Substitutions in a nanobody modelled against an S-protein homolog from Quercus rubra

The target was an S-protein homolog from Quercus rubra, with the sequence: MRPFNRLASMLLLSVIATCEALNITPPEVRITIINDLLNPMPIIVHCSSPAKDFGAFAIPKLGKLPFSFQPIPLLSEDVNCSVEWTGQTHNFDFYIYKRDKDRGSICCSWTVREDGPCVQVDQFGSTCYTWT

The starting binder was a nanobody (VHH), numbered sequentially along its chain: QVQLQESGGGLVQAGGSLRLSCKASGITVSEYVMTWYRQAPGKERELVALISIDGDIYTVDSVKGRFTISRDNVQNTVYLEMNNLKPEDTAVYYCNAQDQDEPVRYWGQGTQVTVSS

Predicted complex (target, then binder):
Amino acid sequence: MRPFNRLASMLLLSVIATCEALNITPPEVRITIINDLLNPMPIIVHCSSPAKDFGAFAIPKLGKLPFSFQPIPLLSEDVNCSVEWTGQTHNFDFYIYKRDKDRGSICCSWTVREDGPCVQVDQFGSTCYTWT
Amino acid sequence: QVQLQESGGGLVQAGGSLRLSCKASGITVSEYVMTWYRQAPGKERELVALISIDGDIYTVDSVKGRFTISRDNVQNTVYLEMNNLKPEDTAVYYCNAQDQDEPVRYWGQGTQVTVSS
């Protein structure tokens, strides 16, 4: 019989539930994907993380797709995406915990171009990536 | 409750015409990105035509010049005018409404279009 071990487990679960009841939530990350293709056609973006499939969305030229989630650091939640237009399929991770966790509470606004997405890193510039 | 109801599908001879309708309730079509998709047997669903909130139109190359998307804000309805139909246009056609500010979208149940040669 291990009643002490079960009590310790119940106390741990109770502490977790108490934190949730006190509205202590992880910071929210907001990602916006903007269609900035030179050729004026929509892109279809499909993103998922281990926790959630966000679904596929059609973004018209200069349109945007915002979405949000609360990354839990121990889960290393990355957001993996496919981006399609006119018979082309590309992939990019618009959020990688290790890459992006320190960009601030409002990360990130991505502009998608034919060569890859770019993110604004500060008031002076952006960082551009190639498709993966 | 949001509902998109497609109608106007059917059987038509090659070279013929159909007009599909997507009547919306629970949303205002001018506030959403409205899209027609189609899915042929054994194929993935593909975008056919799109009208943005600003009224900008995109039509895929395979139907460009034959299909026209339009929007009637009084009837809260989106149309797909299909002319010079070909057997390869045979598919279930779906209406889709997509919010621009939230990752929310709505689908209709689809309407069958069959083009015989």

Nothing was measured in the laboratory, and every structure and effect described here was a computational prediction.

When Val104Leu was introduced into CDR3 of the starting design, predicted binding to the target declined. Neither the starting design nor the variant could be placed on the target with confidence, so no contacts were available to explain the difference. The starting design remained the parent.

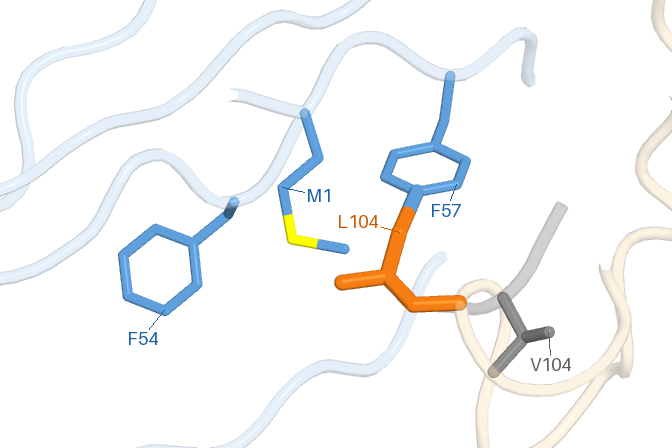
The binder substitution Val104Leu, with the old side chain in gray, the new one in orange, and target residues Met1, Phe54 and Phe57 in blue. In every panel, a dashed line is a polar contact in that particular model; a bond that most other predictions lack is treated as absent in the text.

With Tyr58Trp in CDR2, the predicted affinity of the binder rose sharply. Whereas the parent had no reliable position on the target, the variant adopted a defined one, with Trp58 lying against Met41 and Pro42 in a target loop. An indole offers a broader nonpolar face than the phenol of tyrosine, and it probably covered the methionine side chain and proline ring more fully. This variant became the parent.

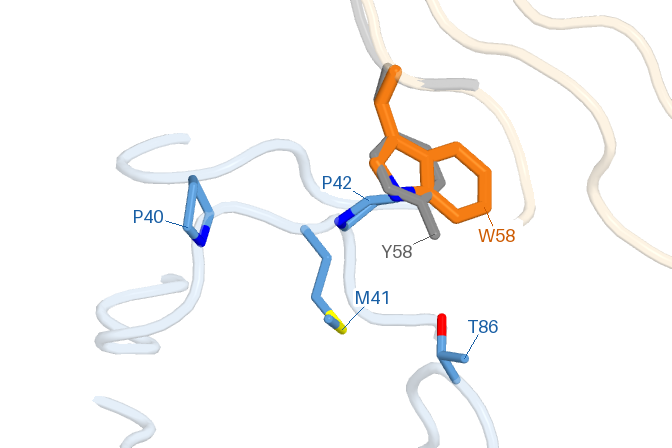
Tyr58Trp in the binder, shown with target residues Pro40, Met41, Pro42 and Thr86.

When introduced into this binder, the CDR3 substitution Gln100Phe improved predicted binding. Gln100 had only grazed Lys64 and Pro66 of the target, but Phe100 settled against its Phe57, Ile59, Pro60 and Leu65. Nearby, binder Pro103 exchanged a contact with target Phe67 for one with Leu65. The gain plausibly came from replacing a polar amide with an aromatic ring suited to this hydrophobic patch. The substitution was carried forward alongside Tyr58Trp.

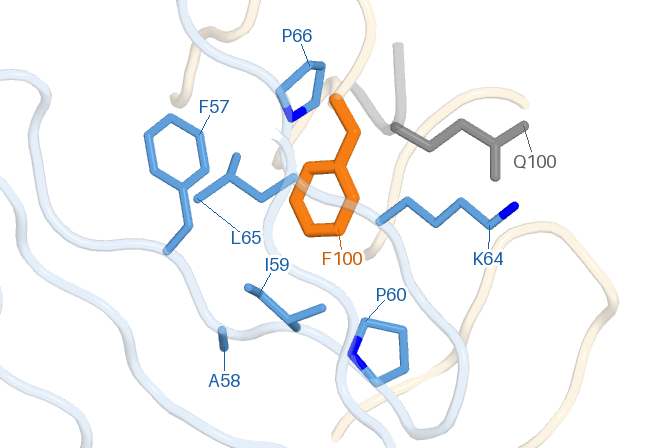
Gln100Phe in the binder, shown with target residues Phe57 to Pro60 and Lys64 to Pro66.

The next variant modelled was Trp58Phe, and it appeared to impair binding severely. The parent's tryptophan had rested on target Met41 and Pro42, but with phenylalanine the binder could no longer be placed reliably. Since the same had been true of tyrosine in the starting design, the site seemed to need the larger indole, and aromatic character alone was insufficient. Trp58 was retained.

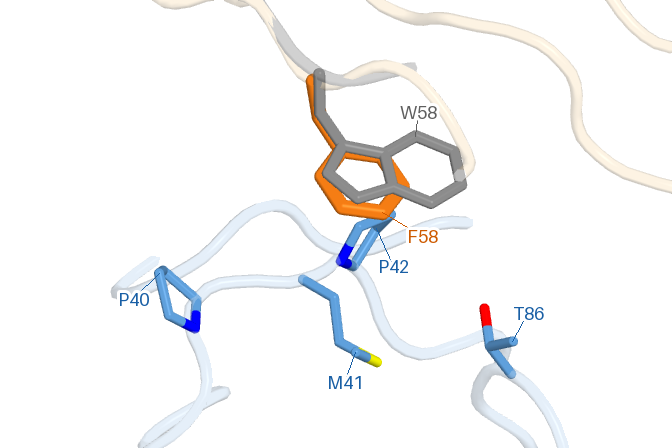
Trp58Phe, with the variant laid onto the parent's pose, beside target residues Pro40, Met41, Pro42 and Thr86.

When Pro103Val was introduced into CDR3 of the parent, computed binding declined. Pro103 had contacted both Phe57 and Leu65 of the target, and valine reached only Phe57. The two residues are similar in size, but valine lacks the ring that restrains the backbone, so the cost may have involved the shape of CDR3 as well as the lost contact. The parent was kept.

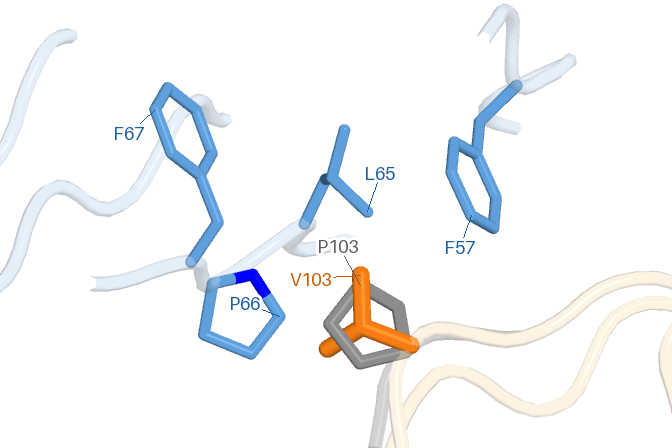
Pro103Val in the binder, shown with target residues Phe57, Leu65, Pro66 and Phe67.

With Arg105Lys, also in CDR3, the modelled affinity fell. Arg105 had lain against target Gly55 and Phe57 and formed a hydrogen bond to the backbone of Ala56, a strand residue. Lysine preserved the positive charge, the hydrogen bond and the contact with Phe57, but no longer met Gly55. Its terminal amine may have suited this stretch of backbone less well than the flat guanidinium group did. The substitution was not retained.

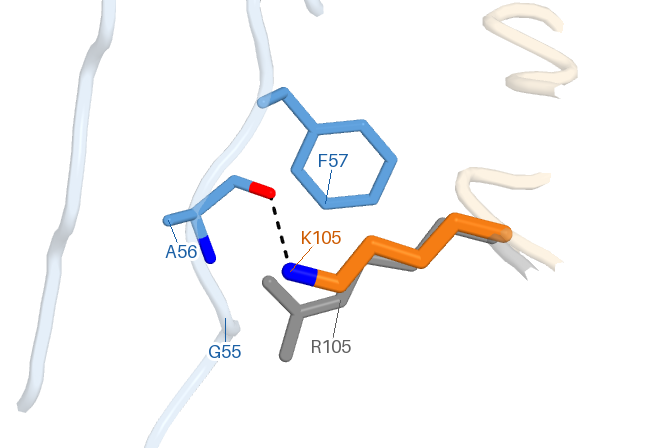
Arg105Lys in the binder, shown with target residues Gly55, Ala56 and Phe57.

Introduced into the same parent, Arg105Gln improved predicted binding. Like lysine, glutamine kept the hydrogen bond to the target's Ala56 backbone and the contact with Phe57 while giving up Gly55. The contacts therefore did not explain the opposite outcomes, although they showed that Gly55 was dispensable. One possibility is that a shorter, neutral amide made the bond at a lower cost in desolvation and flexibility. The parent now carried Tyr58Trp/Gln100Phe/Arg105Gln.

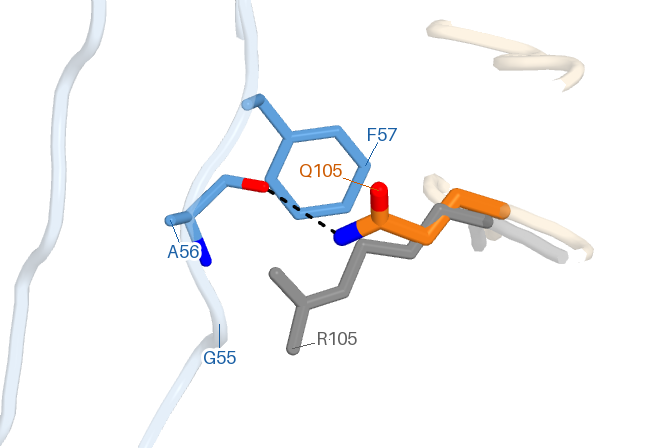
Arg105Gln in the binder, shown with target residues Gly55, Ala56 and Phe57.

Leu50Val was then modelled in CDR2, and it appeared to weaken binding. Leu50 had spanned Pro42 and Pro60, which lie in separate loops of the target, whereas valine touched only Pro42. The shorter side chain, though still hydrophobic, presumably lacked the reach to bridge the two rings. Leucine was kept.

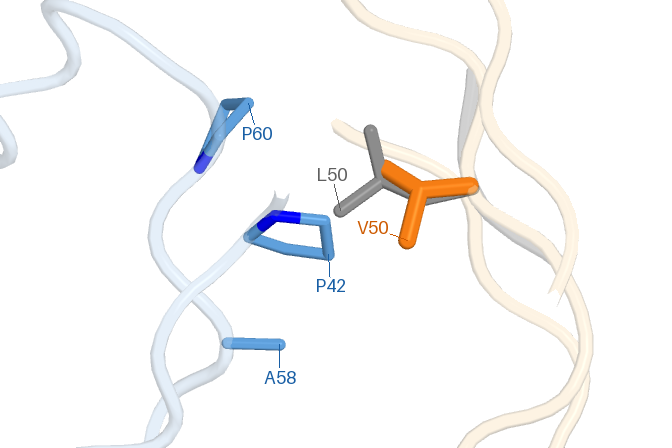
Leu50Val in the binder, shown with target residues Pro42, Ala58 and Pro60.

When Val104Leu was introduced again, this time into the current parent, predicted binding held about steady. Valine and leucine alike made only glancing contact with target Phe57, so the extra carbon apparently had little to act on. The penalty seen in the starting design did not recur in this background, but there was no clear gain either, and Val104 stayed.

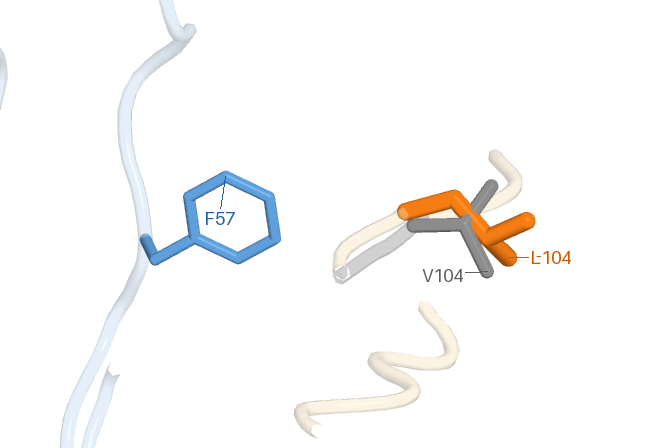
Val104Leu in the binder, shown with target residue Phe57.

With Leu50Gly, the computed affinity fell steeply. The side chain that had bridged target Pro42 and Pro60 was removed entirely, and the prediction no longer gave a dependable arrangement of the complex. Leucine, valine and glycine thus formed a descending series, consistent with a need for nonpolar bulk at this position, although glycine may also have loosened the binder's own backbone. The parent was unchanged.

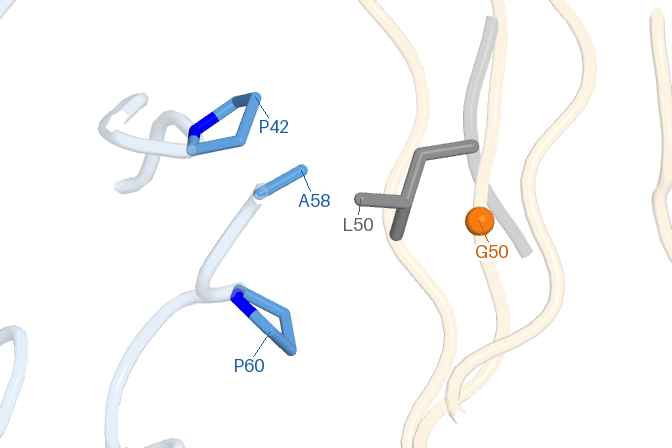
Leu50Gly in the binder, shown with target residues Pro42, Ala58 and Pro60.

When introduced into CDR3, Gln98Arg greatly impaired predicted binding. Gln98 had fitted against target Phe57 and Ala58 and formed a hydrogen bond to the Ala58 backbone. Arginine kept that bond and the Phe57 contact, and added a bond to the backbone of target Lys64, but lost the close fit against Ala58. Binder Phe100 also came away from target Phe57, Ile59 and Pro60, while binder Pro103 gained target Phe67. The longer, charged side chain seemed to have won a hydrogen bond at the expense of more valuable hydrophobic packing nearby. Gln98 was retained.

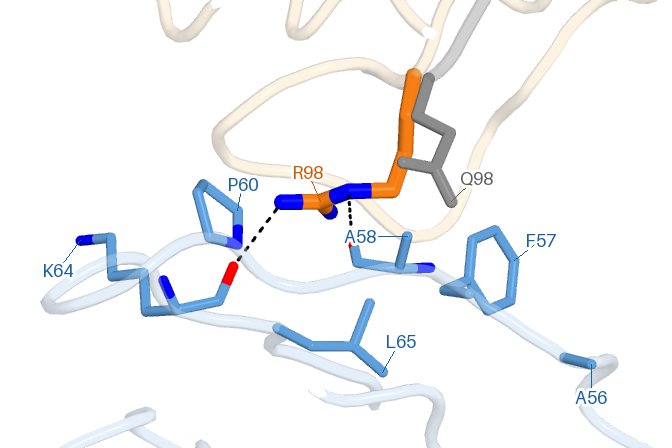
Gln98Arg in the binder, shown with target residues Ala56, Phe57, Ala58, Pro60, Lys64 and Leu65.

The substitution modelled next was Phe100Trp, which appeared to impair binding. Phenylalanine had occupied the target patch formed by Phe57, Ile59, Pro60 and Leu65, but tryptophan lay against Lys64 instead. The disturbance spread, as binder Leu47 lost target Ile44, binder Leu50 lost target Pro42, and binder Pro103 shifted from target Leu65 to Phe67. The indole that suited binder position 58 was probably too large to be accommodated here, and Phe100 was kept.

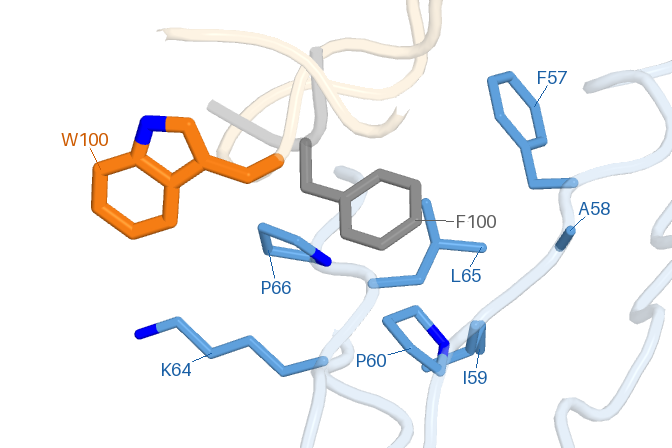
Phe100Trp in the binder, shown with target residues Phe57 to Pro60 and Lys64 to Pro66.

When Pro103Trp was introduced into the parent, modelled binding declined. Tryptophan kept proline's contact with target Phe57 and lost Leu65, extending instead over Pro66, Phe67 and Ser68 and forming a hydrogen bond to the Pro66 backbone. Binder Phe100 also picked up target Lys64. As with valine, the loss of Leu65 or of proline's rigidity may have been responsible, and the wider footprint did not compensate. The variant was set aside.

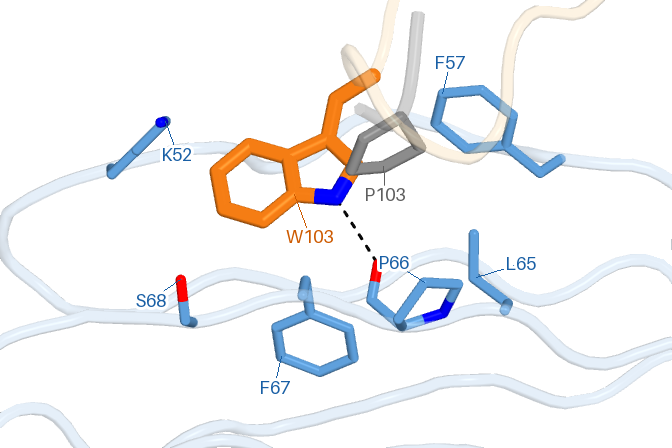
Pro103Trp in the binder, shown with target residues Lys52, Phe57 and Leu65 to Ser68.

With Val104Met, the predicted affinity stayed roughly where it was. Methionine, although longer and more flexible than valine, likewise only brushed target Phe57. Together with the leucine variant of the same parent, this suggested that position 104 lay at the margin of the interface and tolerated several nonpolar side chains. The parent kept its valine.

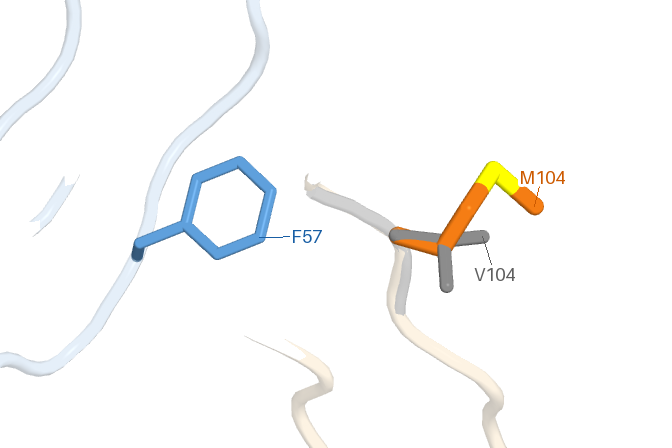
Val104Met in the binder, shown with target residue Phe57.

When introduced into this binder, Phe100Ala weakened computed binding. The ring's contacts with target Phe57, Ile59, Pro60 and Leu65 disappeared, leaving alanine in marginal contact with Lys64 and Pro66, much as the original glutamine had been. Binder Gln98 no longer fitted closely against target Ala58, and binder Pro103 moved from target Leu65 back to Phe67. The phenyl ring thus seemed both to fill the patch and to hold its CDR3 neighbours in place, and it was retained.

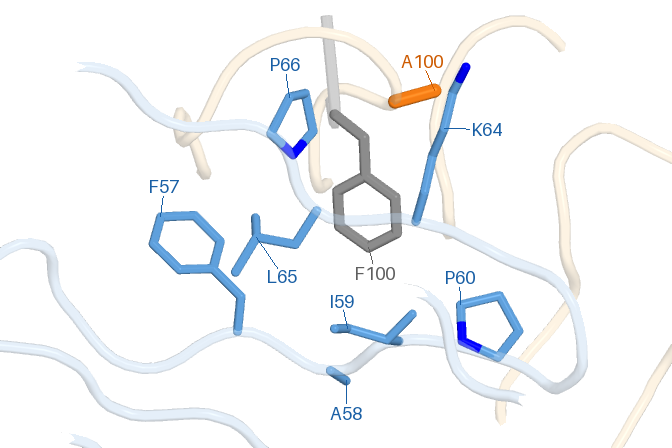
Phe100Ala in the binder, shown with target residues Phe57 to Pro60 and Lys64 to Pro66.

Ser52Thr was modelled in CDR2, and it appeared to leave binding essentially unaffected. Threonine sat against target Pro60 as serine had. Binder Val33 lost its contact with that proline and binder Leu47 lost target Ile44, which suggested that these contacts were either minor or offset by the added methyl group. The substitution was not carried forward.

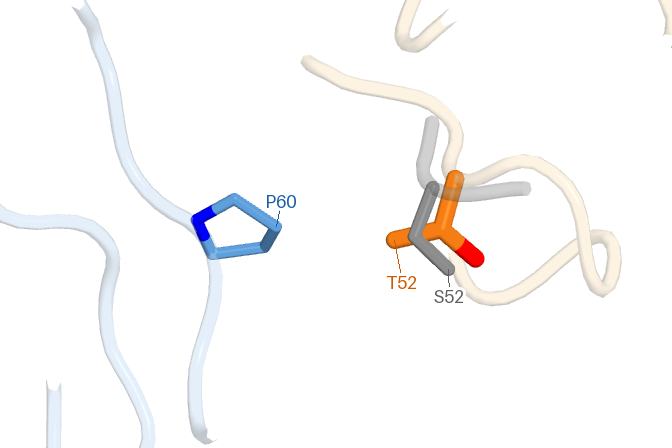
Ser52Thr in the binder, shown with target residue Pro60.

When Pro103Tyr was introduced into the parent, predicted binding declined. Tyrosine preserved proline's contacts with target Phe57 and Leu65 and added Phe54 and Phe67, so the contacts did not account for the result. Nor could the loss of Leu65 explain every decline at this position. What valine, tryptophan and tyrosine shared was the absence of the proline ring, making its restraint of CDR3 the more plausible common factor. Pro103 was kept.

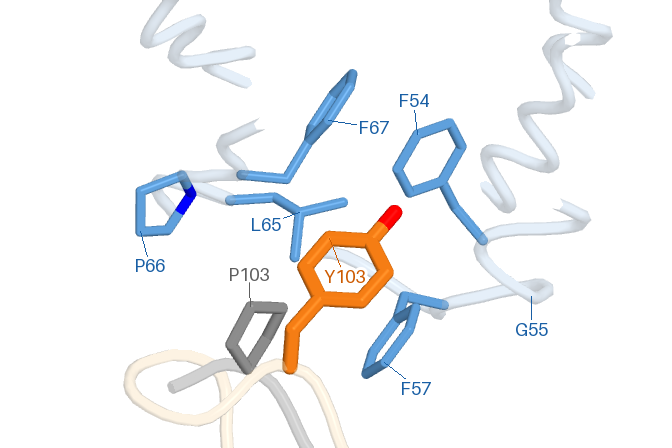
Pro103Tyr in the binder, shown with target residues Phe54, Gly55, Phe57 and Leu65 to Phe67.

The best design overall was Tyr58Trp/Gln100Phe/Arg105Gln, which had a confidently modelled interface and was predicted to bind far better than the starting nanobody. Its sequence was: QVQLQESGGGLVQAGGSLRLSCKASGITVSEYVMTWYRQAPGKERELVALISIDGDIWTVDSVKGRFTISRDNVQNTVYLEMNNLKPEDTAVYYCNAQDFDEPVQYWGQGTQVTVSS

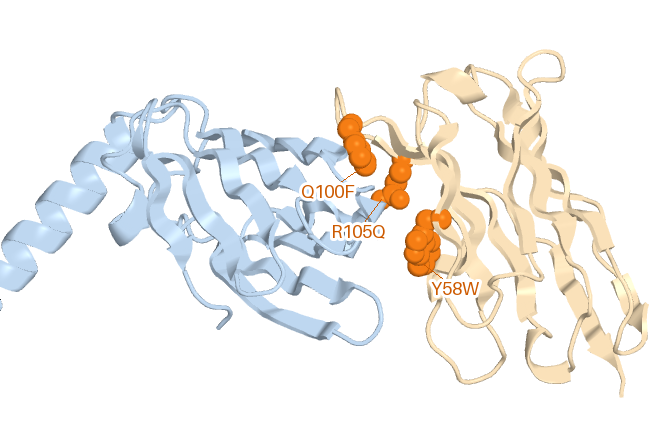
The whole final complex, with the target in pale blue, the binder in pale orange, and the substituted side chains Trp58, Phe100 and Gln105 as orange spheres.

Taken together, the predictions favoured a binder that covered a largely nonpolar surface of the target while forming hydrogen bonds to the backbone of a strand within it. In CDR2, they called for tryptophan at position 58, over target Met41 and Pro42, and for the reach of leucine at position 50, between target Pro42 and Pro60. In CDR3, they favoured phenylalanine at position 100, in the target patch of Phe57, Ile59, Pro60 and Leu65, and proline at position 103, against target Phe57 and Leu65. Neutral glutamines were preferred at positions 98 and 105, where they bonded to the backbone of target Ala58 and Ala56, respectively, and both lay against target Phe57. Binder Val33 in CDR1, Leu47 in the framework and Ser52 in CDR2 completed the interface.

The predictions disfavoured smaller side chains at binder positions 50 and 58, either a small residue or a larger ring at 100, the long cationic side chains tried at 98 and 105, and each tested replacement of Pro103. Conservative changes at 52 and 104 made little difference once the interface was established. Side chains that matched the size of their site and preserved the packing of their neighbours were favoured over those that simply touched more of the target.